# Swapping residues in an antibody against a helix-turn-helix protein

The target is a helix-turn-helix domain protein.

Target sequence: MKGEDKLSFPENLARLQTERGETNYRLAKEIDVSQTSIKNWKESVCRPHPRQVKKLAKHYGVTVDVLLKSSDGQ

Starting antibody Fv, numbered sequentially along each chain: VH: QVQLQQWGAGLLKPSETLSLTCGVYGESFGYYLYSWVRQPPGKRLEWIGEIDHDGRTYYHPSLKSRVTISLDMSKNQFSLNLTSVTAADTAVYFCAREDLEEDPRLDPWGQGTLVTVSS VL: DIQMTQSPSFVSASVGDRVTITCRASQGISDDLAWYQQKPGKAPKLVIYAADKLQSGVPSRFSGSGSGTEFTLTISSLQPEDFATYYCQHSKDSVSFGQGTKLEIK

Every structure and binding outcome here is computed rather than measured.

## The heavy loops and the light-chain rim

Problem: Round 1 swaps heavy Tyr31 to Phe, heavy Tyr58 to His and light Lys92 to Arg. Tyr31 lies against target Val64, Asp65 and Leu68, hydrogen-bonding to Asp65. Tyr58 covers target His49 and Pro50, and Lys92's backbone bonds to target Arg51. How does this variant fare against the starting design?

Solution: It is predicted to fare worse. Phe31 keeps only a touch on Asp65, His58 loses Pro50, and Arg92 approaches the like-charged target Lys55. Any of these could contribute.

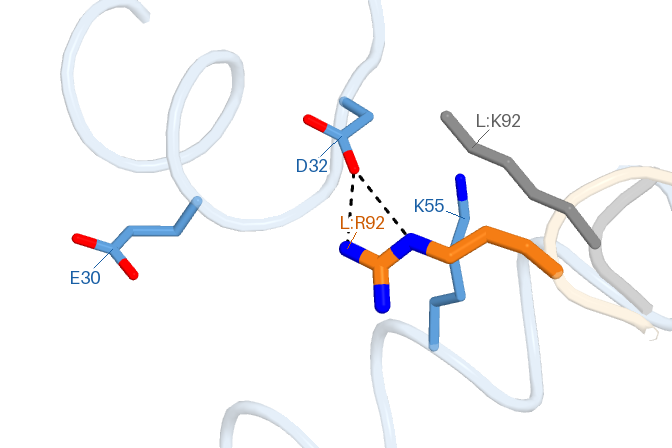
Light Lys92 to Arg near target Glu30, Asp32 and Lys55, with the old side chain gray, the new orange and target residues blue. The close-ups each come from a single predicted structure, whose polar contacts are dashed; the description keeps to bonds found in a majority of the models.

Problem: Round 2 swaps heavy Leu100 to Asp, light Asp93 to Gln and light Ser94 to Tyr. Leu100 rests on target Pro50, Asp93 makes a backbone hydrogen bond with target His49, and Ser94 grazes target Arg51. Does this make the binder stickier?

Solution: No, it is predicted to be far less sticky, with no reliable placement. Putting a charge against proline may be costly, though the swaps cannot be separated.

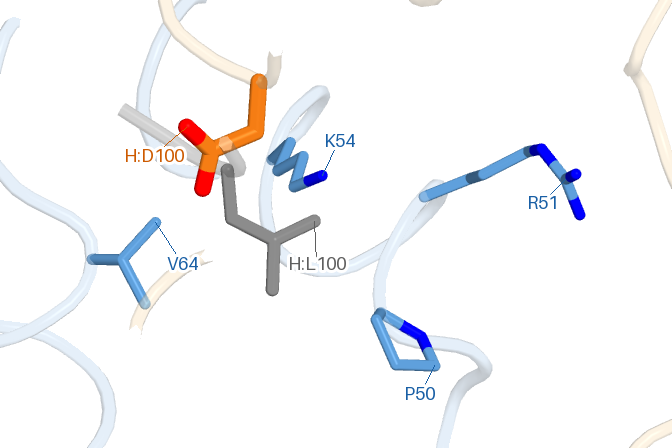
Heavy Leu100 to Asp beside target Pro50, Arg51, Lys54 and Val64.

Problem: Round 3 swaps light Ser30 to Asp, at a CDR-L1 position without steady target contact. Would this compromise the hold?

Solution: Unlikely; the predicted hold tightens, and this becomes the running best. Asp30 forms a salt bridge with target Lys55. That added charge pairing probably helps, even though heavy Asp103 loses its bridge to target Lys58.

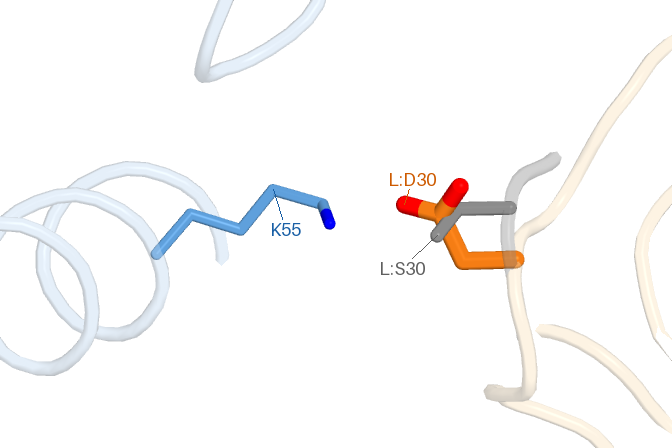
Light Ser30 to Asp beside target Lys55.

Problem: Round 4 swaps heavy Leu33 to Tyr, heavy Arg56 to Leu and heavy Asp103 to Leu. Leu33 sits against target Pro50 and Arg51, Arg56 lies along target Arg47, and Asp103 skims target Lys54. How does this compare with the running best?

Solution: It fares far worse in the prediction, which finds no trustworthy arrangement. Tyrosine may crowd the center of the site, but the other swaps could also be responsible.

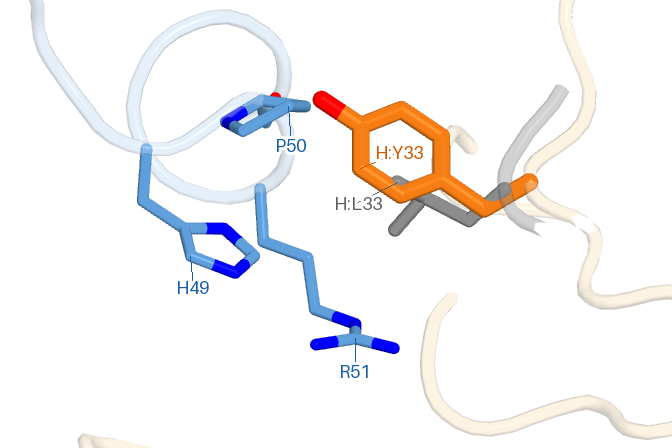
Heavy Leu33 to Tyr, overlaid on the earlier pose, with target His49, Pro50 and Arg51.

Problem: Round 5 swaps light Ser94 to Asp, where the CDR-L3 serine only brushes target Arg51. Is the binder stickier?

Solution: No, it is modelled as less sticky. Asp94 forms no salt bridge, and light Ser91 loses its hydrogen bond to Arg51. That loss may outweigh new heavy-chain contacts with target Lys54. A nearby opposite charge does not guarantee a pairing.

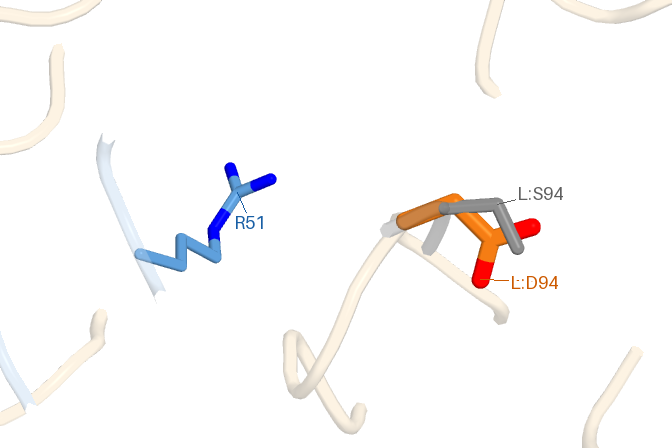
Light Ser94 to Asp beside target Arg51.

## Around target His49 to Arg51 and Val64 to Leu68

Problem: Round 6 swaps heavy Tyr31 to Asn, heavy Asp103 to Ser and light Asp93 to Phe. Tyr31 covers target Val64, Asp65 and Leu68, Asp103 hardly reaches target Lys54, and Asp93 has its backbone bond with target His49. Would the hold suffer?

Solution: Yes, severely, by prediction, and the docking becomes uncertain. Asparagine is probably too small to replace the ring, although no swap is isolated here.

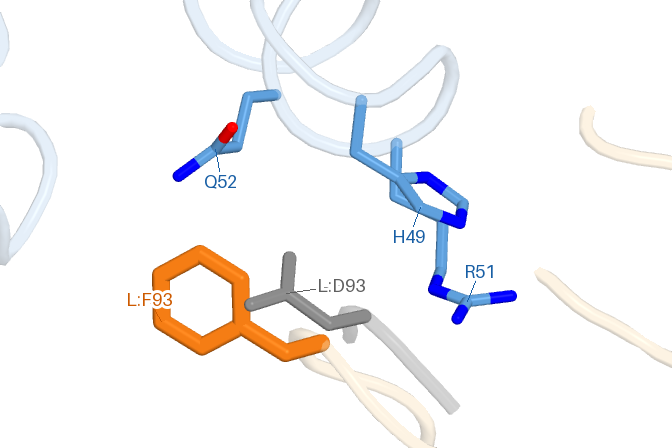
Light Asp93 to Phe beside target His49, Arg51 and Gln52.

Problem: Round 7 swaps heavy Tyr31 to Ile, heavy Tyr58 to Gln and light Val95 to Phe. The tyrosines lie on the target's Val64 patch and its His49 and Pro50, respectively, while Val95 grazes target Arg51. How does the variant fare?

Solution: It is predicted to fare far worse, with no dependable pose. Losing two aromatic surfaces is one plausible cause, and added bulk at light 95 is another.

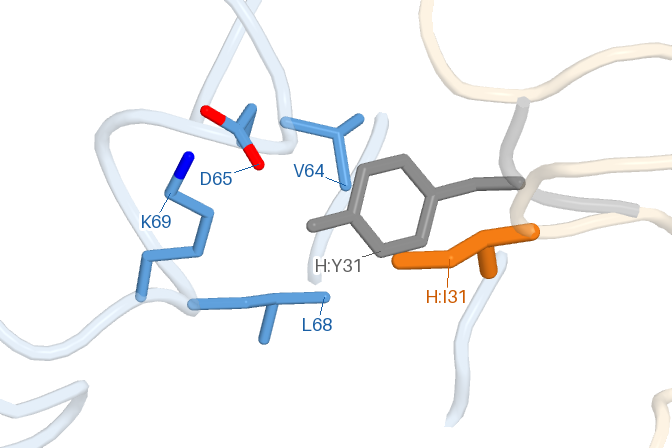
Heavy Tyr31 to Ile beside target Val64, Asp65, Leu68 and Lys69.

Problem: Round 8 swaps heavy Glu50 to Ser, heavy Asp52 to Arg and light Ser91 to Thr. Glu50 bonds to target His49 and forms a salt bridge with target Arg51, Asp52 touches target Pro50, and Ser91 hydrogen-bonds to Arg51. Does stickiness increase?

Solution: No, predicted stickiness falls sharply, and the binding geometry is unresolved. Removing two acids and adding an arginine probably suits this positively charged surface poorly.

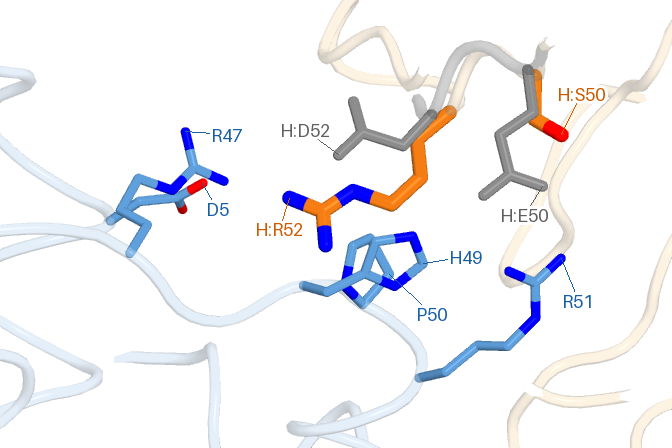
Heavy Asp52 to Arg and Glu50 to Ser, overlaid on the earlier pose, with target Asp5, Arg47, His49, Pro50 and Arg51.

Problem: Round 9 swaps only heavy Tyr31 to Lys, replacing the ring that touches target Val64 and Leu68 and bonds to Asp65. Would this compromise the hold?

Solution: Yes, the predicted hold weakens greatly, leaving no credible placement. Lysine could in principle pair with Asp65, but this patch seems to want both a broad ring and a hydroxyl. That also fits the Phe, Asn and Ile variants.

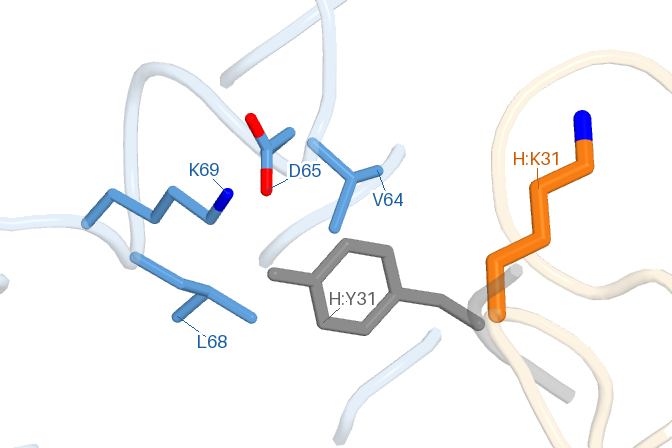
Heavy Tyr31 to Lys, overlaid on the earlier pose, with target Val64, Asp65, Leu68 and Lys69.

Problem: Round 10 swaps heavy Leu100 to Val, heavy Glu101 to Met and light Asp93 to Ser. Leu100 touches target Pro50 and bonds through its backbone to target Lys54. Glu101 meets target Thr63 and hydrogen-bonds to the backbone of target Val64 and Asp65, while Asp93's backbone bonds to target His49. How does this fare?

Solution: It is computed to fare far worse, without a settled pose. Methionine cannot reproduce glutamate's hydrogen bonds and valine has less reach than leucine, so either may matter.

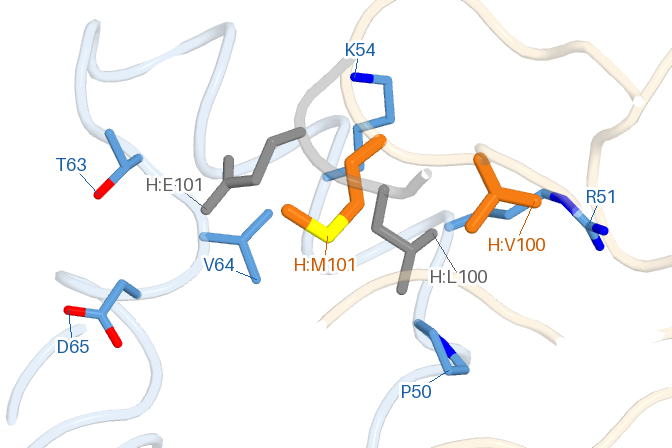
Heavy Glu101 to Met and Leu100 to Val, overlaid on the earlier pose, with target Pro50, Arg51, Lys54, Thr63, Val64 and Asp65.

## CDR-H2 and target Arg47 to Pro50

Problem: Round 11 swaps heavy Arg56 to Phe. The arginine lies against target Arg47 despite their like charges. Is the variant stickier?

Solution: No, it is predicted to be about equally sticky, so the running best stays. Phe56 also rests on Arg47, and heavy Asp52 gains a salt bridge there. These contacts do not explain why relieving the repulsion brings no clear gain.

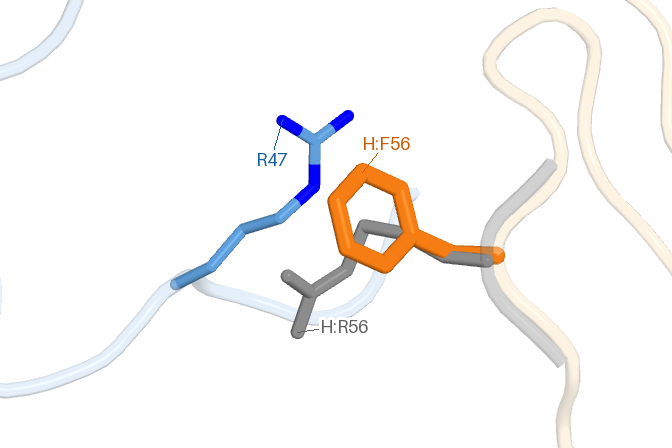
Heavy Arg56 to Phe beside target Arg47.

Problem: Round 12 swaps heavy Tyr58 to Phe, where the ring covers target His49 and Pro50. Would the hold be compromised?

Solution: Unlikely; the modelled hold tightens, and the swap is carried forward. Phe58 keeps both contacts, and heavy Arg56 gains a hydrogen bond to the backbone of target Pro48. A nonpolar ring appears to suit this spot, consistent with the poorer His and Gln variants.

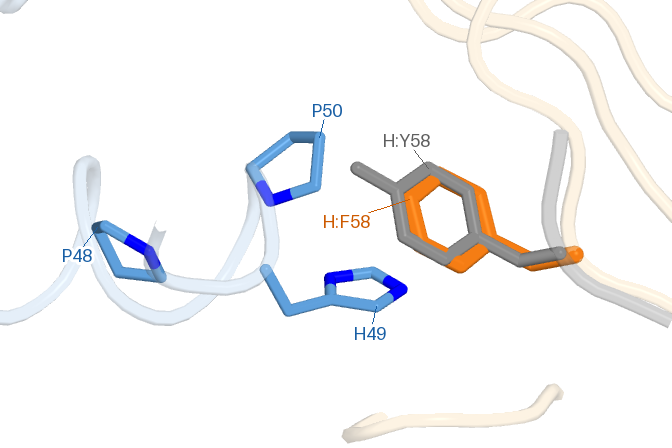
Heavy Tyr58 to Phe beside target Pro48, His49 and Pro50.

## The binder's contacts with target Arg51

Problem: Round 13 swaps heavy Glu98 to Gln, at a CDR-H3 position forming a salt bridge with target Arg51. How does it compare with the running best?

Solution: It is predicted to fare far worse, with no convincing arrangement. Glutamine keeps the shape but drops the charge, which seems to matter in this sequence context.

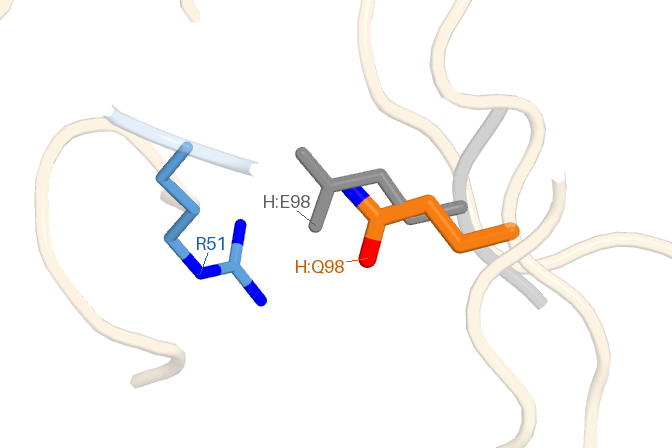
Heavy Glu98 to Gln beside target Arg51.

Problem: Round 14 swaps heavy Phe29 to Ser, heavy Glu98 to Gln and light Asp93 to Thr. Phe29 has no steady target contact, Glu98 pairs with target Arg51, and Asp93's backbone bonds to target His49. Does this make the binder stickier?

Solution: Yes, it is predicted to be stickier, and all three swaps enter the running best. Gln98 hydrogen-bonds to Arg51, Thr93 keeps the backbone bond and also nestles against His49, and Ser29 makes no steady contact. Since Gln98 alone fared poorly, one or both companions apparently change its effect, though which is unknown.

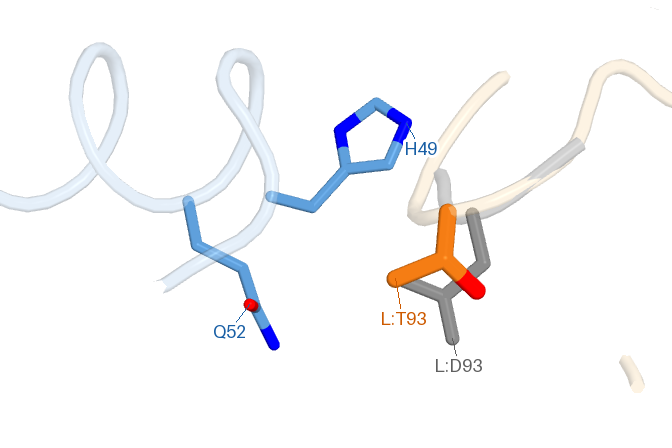
Light Asp93 to Thr beside target His49 and Gln52.

Problem: Round 15 swaps heavy Ser35 to Ala, where the serine makes only glancing contact with target Arg51. Would this compromise the hold?

Solution: Yes, the predicted loss is large. Ala35 has no steady target contact, heavy Leu33 loses Arg51, and heavy Tyr31 leaves target Asp65 for Pro50 and Val53. The serine hydroxyl may help position the loop that carries them.

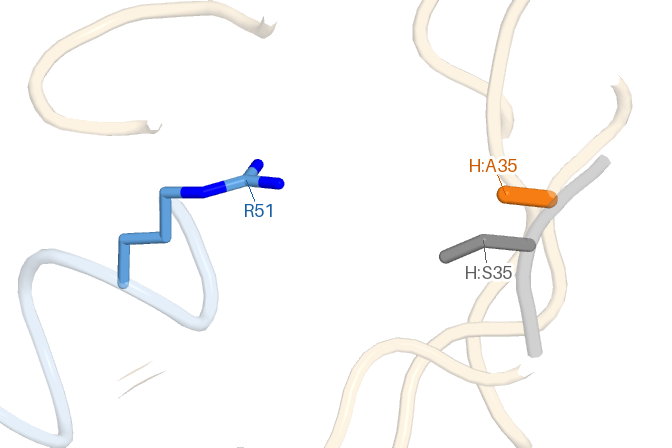
Heavy Ser35 to Ala beside target Arg51.

## The interface as a whole

The overall best comes from round 14 and is predicted to bind far better than the start, with a confidently modelled interface. It carries heavy Ser29, Phe58 and Gln98, and light Asp30 and Thr93.

Final sequence: VH: QVQLQQWGAGLLKPSETLSLTCGVYGESSGYYLYSWVRQPPGKRLEWIGEIDHDGRTFYHPSLKSRVTISLDMSKNQFSLNLTSVTAADTAVYFCARQDLEEDPRLDPWGQGTLVTVSS VL: DIQMTQSPSFVSASVGDRVTITCRASQGIDDDLAWYQQKPGKAPKLVIYAADKLQSGVPSRFSGSGSGTEFTLTISSLQPEDFATYYCQHSKTSVSFGQGTKLEIK

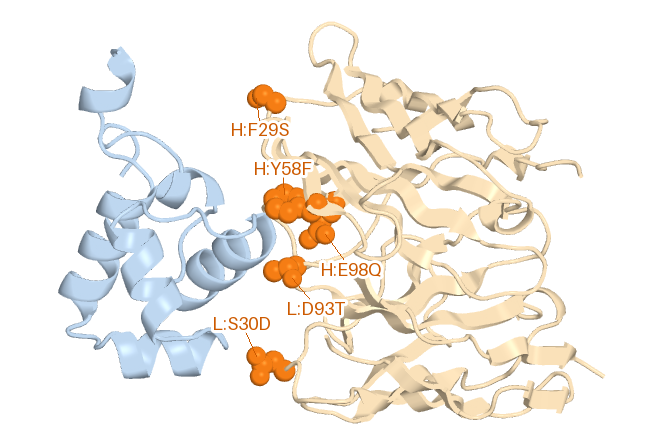
The final complex, with the target pale blue, the binder pale orange and changed side chains as orange spheres.

The predictions favor surrounding target Arg51 with polar partners, here heavy Glu50, heavy Gln98 and light Ser91, while heavy Leu33, Phe58 and Leu100 give target Pro50 a nonpolar cover. Heavy Tyr31 supplies a ring and hydroxyl to the target's Val64, Asp65 and Leu68 patch, and heavy Glu101 bonds to its backbone. At the rim, acids suit the target's positive charges: light Asp30 meets Lys55, light Asp31 meets Lys58, and heavy Asp54 meets Arg47. Heavy 56 accepts either Arg or Phe.

The predictions disfavor replacing heavy Tyr31, removing the hydroxyl of heavy Ser35, putting Asp at light 94, and neutralizing heavy Glu98 without the accompanying swaps.